The target is staphylococcal secretory antigen ssaA2, from Staphylococcaceae.

Target sequence: MSSYGQNFYYYGDCAWYAFERRKELGKSVGNMWGNAHNWADNARSNGYNVNNTPSVGAIVHSYAGTNGAYGMGHVAVVESINPDGSITVSEMGWPTAGFKTIRTISASKVASHNFIH

Starting minibinder: DTFRRRSYRNPIVLPASDDDAALARARPKIFAQLKSFARDLRREGSSPLRAEFLRGLRGFREFGFVSADDVRRARDVLFQ

Predicted structure:
């Protein structure tokens, strides 16, 4: 496993957690991609595969104001793709900073997200 | 920080927000874990961390993961 660089995001924010979880999974992610809103575009610009289909370990991304995300967007990490088509994700920053949560995104809502592989 | 490490190792499990039956089943477990964090923060938490926890309680209530009474009870634990 190679180094992934330093985590420059603020502890407890969704970006901080997504960086840490990707590191734990051995998957890269930029440490200077800015607000979560910008992550899909910055990932594309850096050669990542970004689409609307989940994979385990992908970053699940919402632009600001989409999928319930706040004005800076939101990122989480796909932990499993469930048999009913829903996904289980892990995150921080929603509903609150500093708490790790695991939640289900219903199958009908999956395709409205970006996934950064 | 003991609180941060415990929170990271013990994530709060949230059901799909559009599944009312799952929310009802999950609420006692969510509340129990929030109460446990409140006890940790009472013992060891800095003022900024306690404030962040209180904001978080309001977030969990706003999205229906806990009741208003749960928020009051967890807040009582934090300050007792």
């Amino acid at each position: 496993m190679s180094s992934y660089g330093q985590n420059f995001y603020y502890y407890g924010d969704c970006a901080w957690y997504a960086f840490e979880r990707r590191k734990e999974l051995g998957k890269s992610v930029g440490n200077m991609w800015g607000n979560a809103h910008n992550w899909a575009d910055n990932a594309r610009s850096n050669g990542y595969n970004v689409n609307n289909t989940p994979s385990v370990g992908a970053i699940v991304h919402s632009y600001a104001g989409t999928n319930g995300a706040y004005g800076m967007g939101h990122v989480a990490v796909v932990e499993s793709i469930n048999p009913d088509g829903s996904i289980t994700v892990s995150e921080m920053g929603w509903p609150t900073a500093g708490f790790k949560t695991i939640r289900t995104i219903s199958a009908s809502k999956v395709a409205s997200h970006n996934f950064i592989h | 920080d003991t609180f941060r490490r415990r929170s990271y190792r013990n994530p709060i499990v949230l059901p799909a927000s559009d599944d009312d039956a799952a929310l009802a089943r999950a609420r006692p477990k969510i509340f129990a874990q929030l109460k446990s964090f409140a006890r940790d923060l009472r013992r060891e938490g800095s003022s900024p961390l306690r404030a962040e926890f209180l904001r978080g309680l309001r977030g969990f209530r706003e999205f229906g993961f806990v009741s208003a009474d749960d928020v009051r009870r967890a807040r009582d634990v934090l300050f007792q």

All structures and changes in binding described here are computed, and none is confirmed by measurement.

## Variant 1

Under the binder mutations L14V, G56D and F60Y, interaction with the target is predicted to be strongly disfavoured. In the parent sequence, strand residue L14 rests against target W94, T101 and R103 and pairs its backbone with I102. In helix 3, F60 covers target P95, T96 and T101, while G56 grazes T96. The variant has no reliable pose, so poor fit of a shorter side chain or added polar groups is only a conjecture.

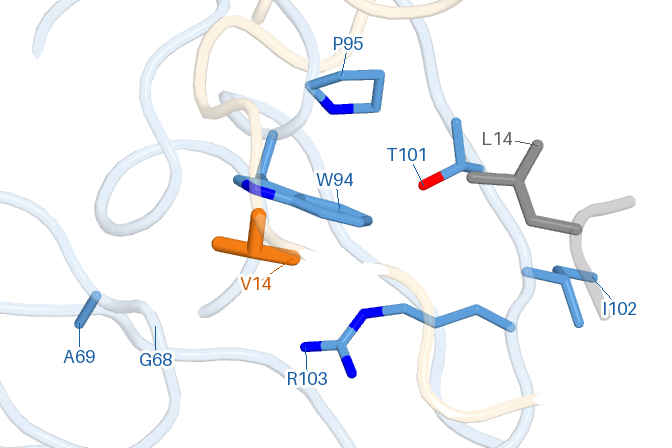
L14V laid onto the parent's pose near target W94, T101 and R103, with the old side chain gray, the new one orange and target residues blue. Each close-up shows one of several predicted models, with close polar atoms joined by dashes; a bond that most other predictions lack is treated as absent in the text.

## Variant 2

The predicted affinity of the S7K, L14P, F37L variant comes out far behind the parent's. Binder S7 only skims the target, whereas F37 meets target F99. No dependable complex emerges, but proline lacks an amide hydrogen and plausibly disrupts the strand pairing at target I102.

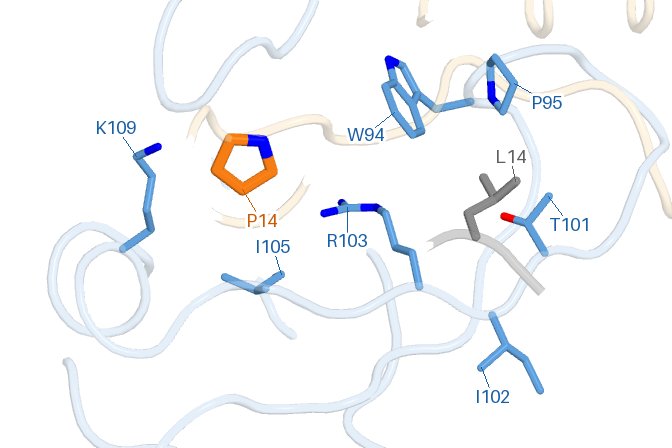
L14P superimposed on the parent's pose beside target W94, I102 and R103.

## Variant 3

Provided Y8K, L14Q and D18S are present, the binder's hold is expected to loosen greatly. The parent's Y8 lies against target W16, Y17 and M92 and hydrogen-bonds to E24, and its D18 forms a salt bridge with target K109. The new pose is uncertain, though giving up a ring, a hydrophobic side chain and a charge could each contribute.

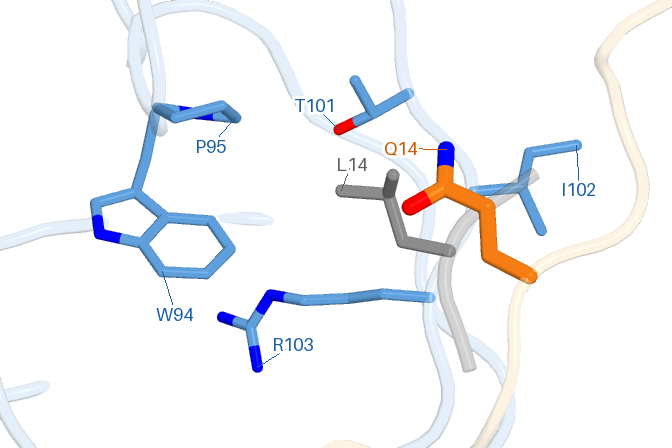
L14Q placed on the parent's pose near target W94, T101 and R103.

## Variant 4

For the P15L, F63V variant, the computed strength of binding shrinks sharply, and no trustworthy pose remains. In the parent, P15 makes no lasting contact but may stiffen the loop after the strand. Binder F63 leans on target W94 and P95, which valine may be too short to reach.

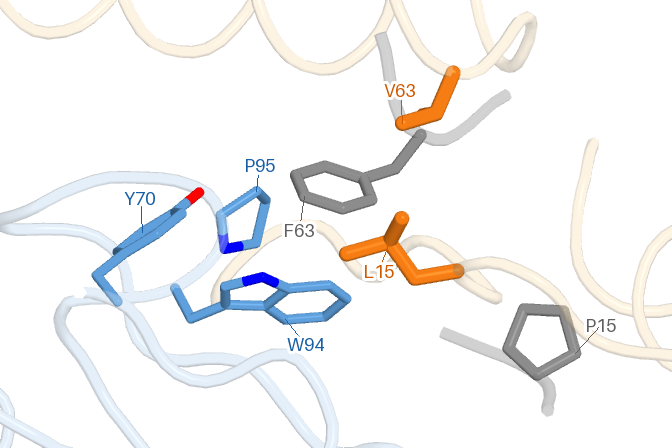
F63V and P15L overlaid on the parent's pose, with target Y70, W94 and P95.

## Variant 5

Under F3N, L14V and P15Y, the modelled interaction is heavily disfavoured. Asparagine replaces a helix 1 ring that touches target F99, while the strand's leucine and its neighbouring proline both change. With the binder's placement unresolved, the cost cannot be apportioned.

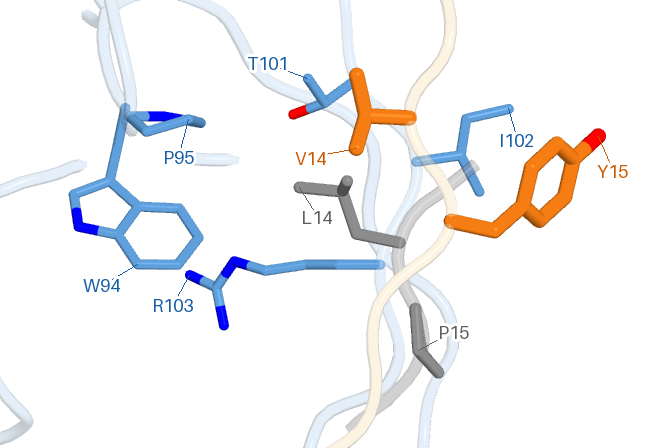
L14V and P15Y set on the parent's pose near target W94, T101 and R103.

## Variant 6

The predicted affinity of the G56A, F63R variant comes out about even with the parent's. Binder A56 reaches target T96 and F99. R63 retains phenylalanine's contacts with target W94 and P95 and adds a hydrogen bond to the P95 backbone. Binder Y8 loses target W16, perhaps offsetting these gains. The starting sequence remains the parent.

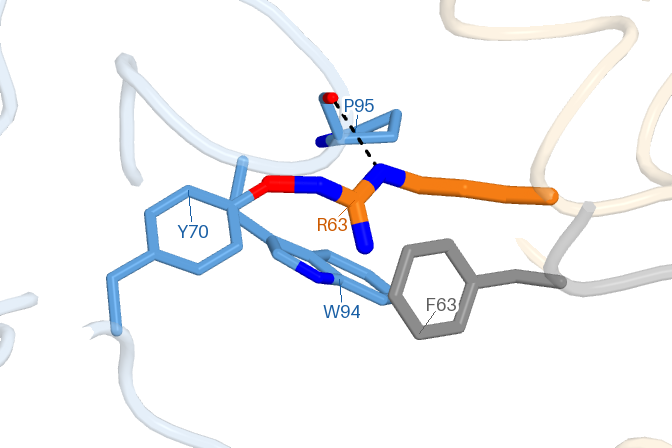
F63R beside target Y70, W94 and P95.

## Variant 7

With L14Y, F53Y and F65D present, the binder's hold is predicted to loosen severely. In the parent, F53 contacts target F99 and loop residue F65 contacts target W94. All the replacements bring polar groups to largely nonpolar contacts, a possible cause that the lack of a credible pose leaves unverified.

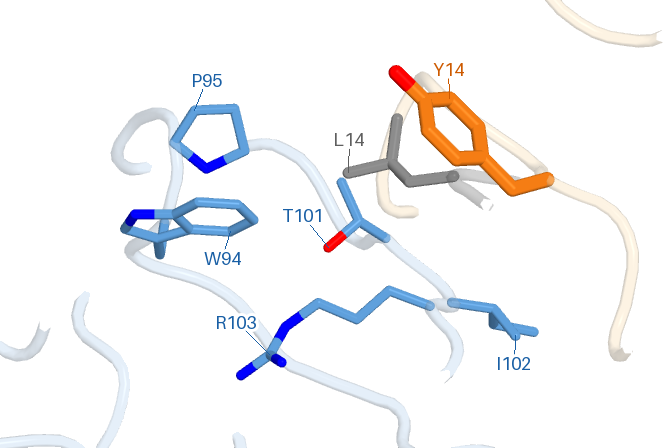
L14Y superimposed on the parent's pose near target W94, T101 and R103.

## Variant 8

For the F3V, P11D, L14E variant, the expected strength of binding falls steeply. Binder P11 normally sits along target K100, T101 and I102, just before the paired strand, and F3 meets target F99. No reliable pose forms. Carboxylates are costly to strip of water, which may outweigh any attraction to target K100 and R103.

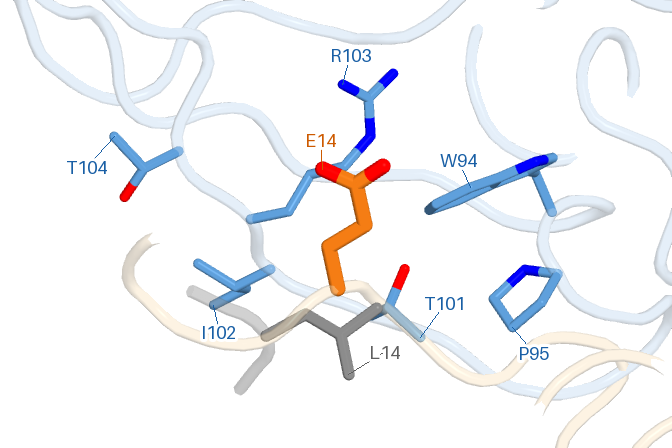
L14E laid onto the parent's pose near target W94, T101 and R103.

## Variant 9

Under A21E and F63R, the predicted interaction is favoured. Position 21, in helix 2, has no persistent target contact before or after. R63 keeps the contacts with target W94 and P95 and hydrogen-bonds to Y70 and the P95 backbone. Arginine's long stem and polar tip seem suited to this site, but variant 6 also carries it without gain, so the credit belongs to the pair. This becomes the parent sequence.

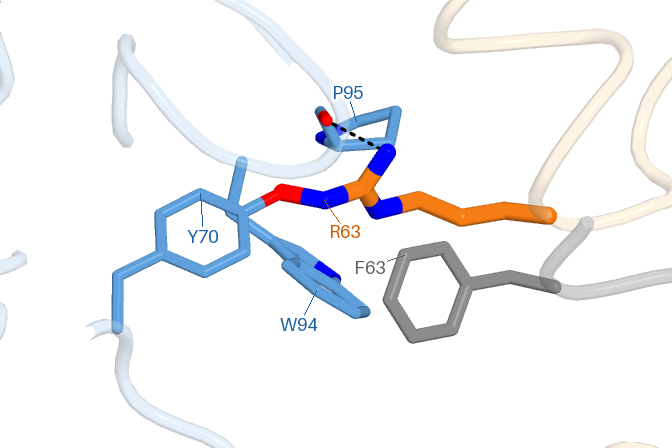
F63R with target Y70, W94 and P95.

## Variant 10

The computed affinity of the Y8W, L14K variant comes out far behind the new parent's. Binder W8 keeps tyrosine's contacts and adds target E20 and K100. K14 gains a salt bridge to target E91 and hydrogen bonds to T101 and the W94 backbone, but gives up leucine's packing with W94 and P95 and brings positive charge near R103. Binder R63 also loses its bond to target P95. Repulsion and charge burial may outweigh the added contacts.

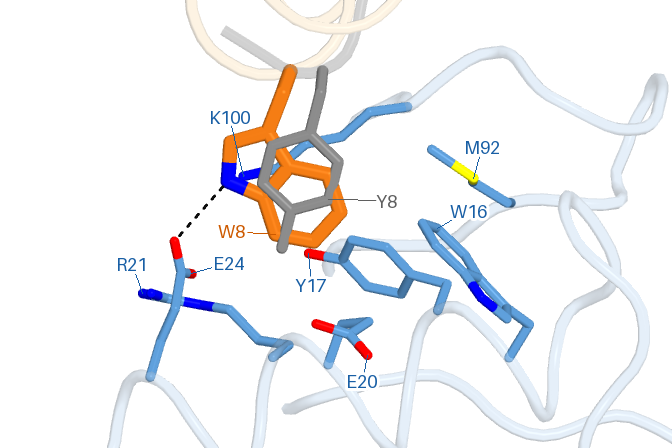
Y8W among target W16, Y17, E20, E24, M92 and K100.

## Variant 11

Provided S17D, S36A and A74V are present, the modelled hold loosens. None of these binder positions, in a loop and helices 2 and 4, steadily touches the target in either form. Elsewhere, binder S7 gains hydrogen bonds and D18 regains its salt bridge, while F60 loses target T101 and R63 its bond to P95. These mixed changes do not clearly explain the decline.

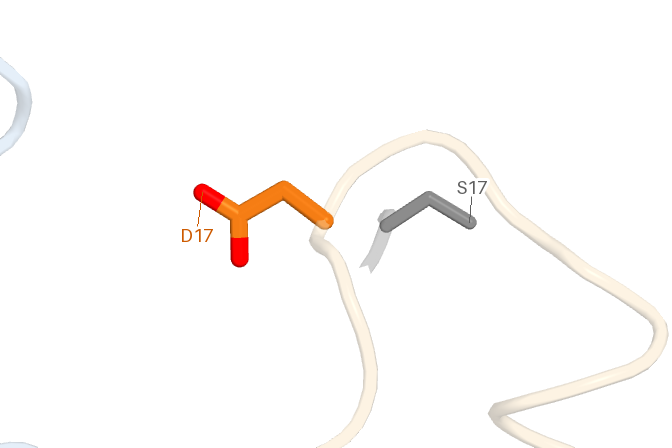
S17D, with the parent laid onto the new pose and no target residue close enough to draw.

## Variant 12

For the L14Y, L34M variant, predicted binding strength shrinks greatly. Binder Y14 keeps the backbone pairing and contact with target T101 and R103, but loses W94 and P95. In helix 2, M34 gives up leucine's contact with target F99. The pose shifts, and binder F60, R63 and F65 lose contacts around target P95 and T96, suggesting that the bulkier ring may not fit.

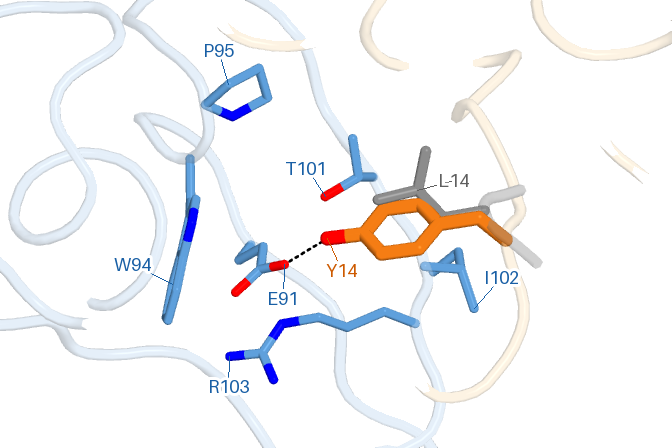
L14Y near target W94, P95, T101 and R103.

## Variant 13

Under L14D, F60Y and F65Y, interaction is expected to be strongly disfavoured. All these binder positions touch target P95 in the parent, and F60 also reaches T96, F99 and T101. No convincing pose results; a carboxylate and added hydroxyls may together make this patch too polar.

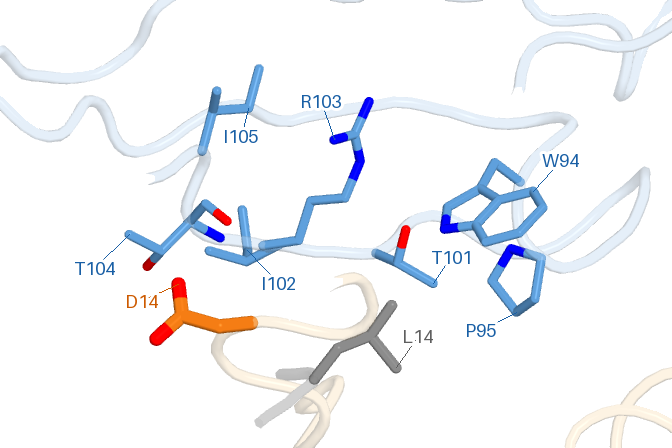
L14D placed on the parent's pose near target W94, P95 and R103.

## Variant 14

The predicted affinity of the R4K, S7L, F65Y variant comes out ahead. Binder K4 preserves the contact with target Y11. L7 settles against target F99, replacing serine's glancing contacts, and Y65 exchanges packing on target P95 for a hydrogen bond to W94. Binder L14 extends its backbone pairing to target T104, and A16 meets T104 and S106, although F3 leaves target F99 and Y8 leaves E24. The longer pairing and new hydrophobic contact plausibly help. All three mutations pass into the parent sequence.

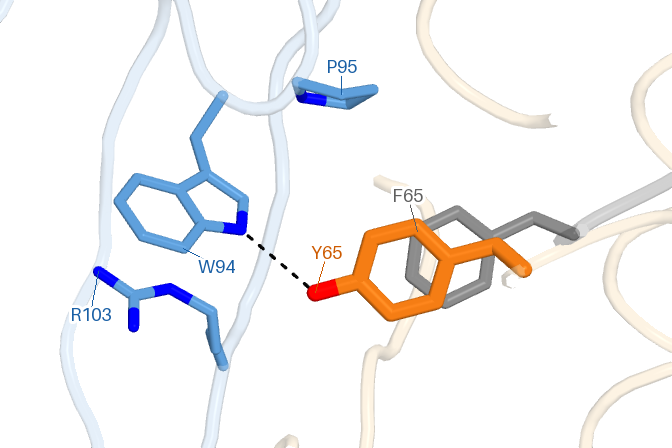
F65Y near target W94, P95 and R103.

## Variant 15

With L7D, L14A and F37M present, the computed hold loosens drastically. Binder D7 abandons target F99 and merely brushes G98. A14 preserves the backbone pairing but loses target T101. M37 meets target F99 more fully than phenylalanine does, yet binder L34 leaves it and Y65 loses its bond to target W94. Backbone pairing apparently cannot compensate for reduced hydrophobic cover.

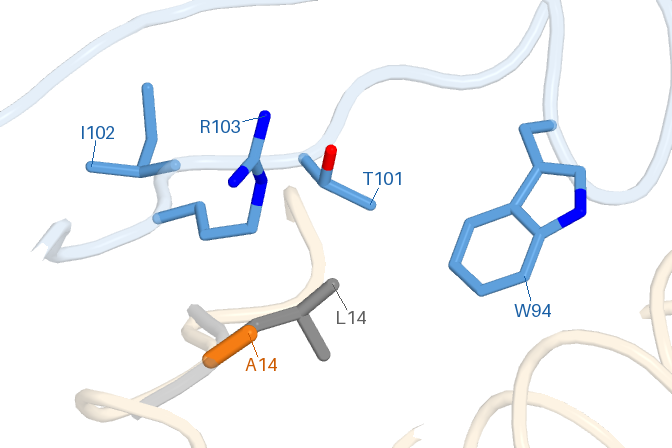
L14A beside target W94, T101, I102 and R103.

## Variant 16

For the Y8F, F60A variant, the modelled strength of binding drops sharply. Binder F8 keeps target M92 and gains Y11, but loses W16, Y17 and K100. A60 scarcely reaches target P95 and no longer meets F99. Both sites appear less well filled, despite a new hydrogen bond from binder E62 to target Y70.

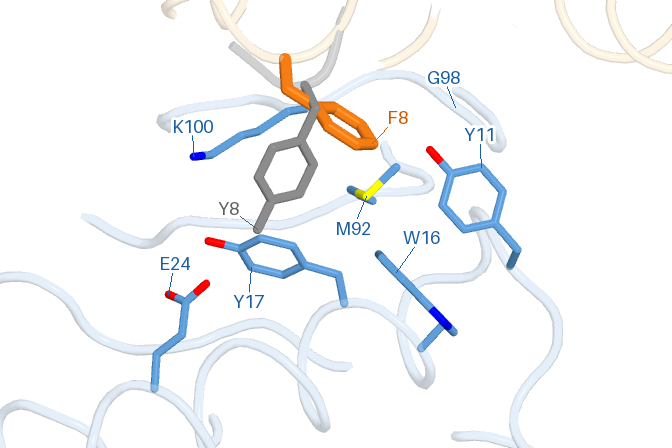
Y8F among target Y11, W16, Y17, M92 and K100.

## Variant 17

Under L14V and F60Y, the predicted interaction is strongly disfavoured. Binder V14 retains leucine's partners, and Y60 keeps target P95 and F99 while adding a hydrogen bond to T101. Binder Y8 regains target E24, but I12 loses F99, R63 loses packing on P95, and Y65 loses its bond to W94. The mutated residues' own contacts do not explain the size of the loss; disturbed neighbours may.

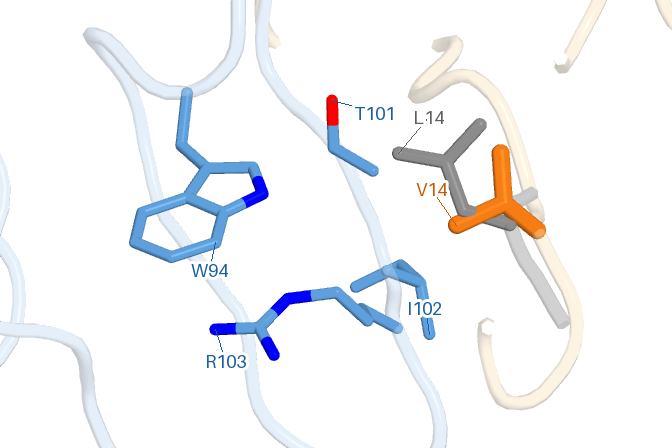
L14V next to target W94, T101, I102 and R103.

## What the predictions favour

The best design is variant 14, carrying R4K, S7L, A21E, F63R and F65Y. It has a confidently modelled interface and is predicted to bind far better than the starting minibinder.

Final sequence: DTFKRRLYRNPIVLPASDDDEALARARPKIFAQLKSFARDLRREGSSPLRAEFLRGLRGFRERGYVSADDVRRARDVLFQ

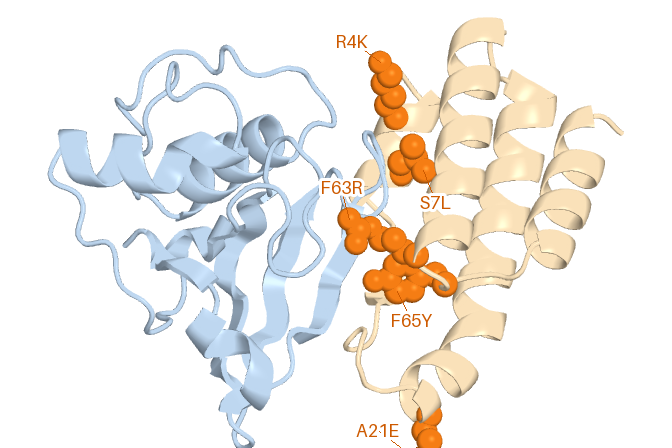
The final complex, with the target pale blue, the binder pale orange and side chains that differ from the start as orange spheres.

The predictions favour a binder strand whose I12 and L14 pair with the backbone of target K100, I102 and T104, flanked by P11 and A16. Leucine is preferred at position 14: every variant with a smaller, aromatic, polar, charged or proline replacement fares far worse, though always alongside other mutations.

Target F99 favours a hydrophobic surround, supplied by binder L7, I12, L34, F53 and F60. Tyrosine at binder position 8 suits the site formed by target W16, Y17, M92 and K100. Around target Y70, W94 and P95, the models favour side chains able to hydrogen-bond, such as binder R63 and Y65, although neither is tested alone.

The changes to avoid are those that shrink or add polarity to binder positions 14 and 60, or strip hydrophobic cover from target F99. Extra hydrogen bonds and salt bridges do not rescue predicted binding in variants where that packing suffers.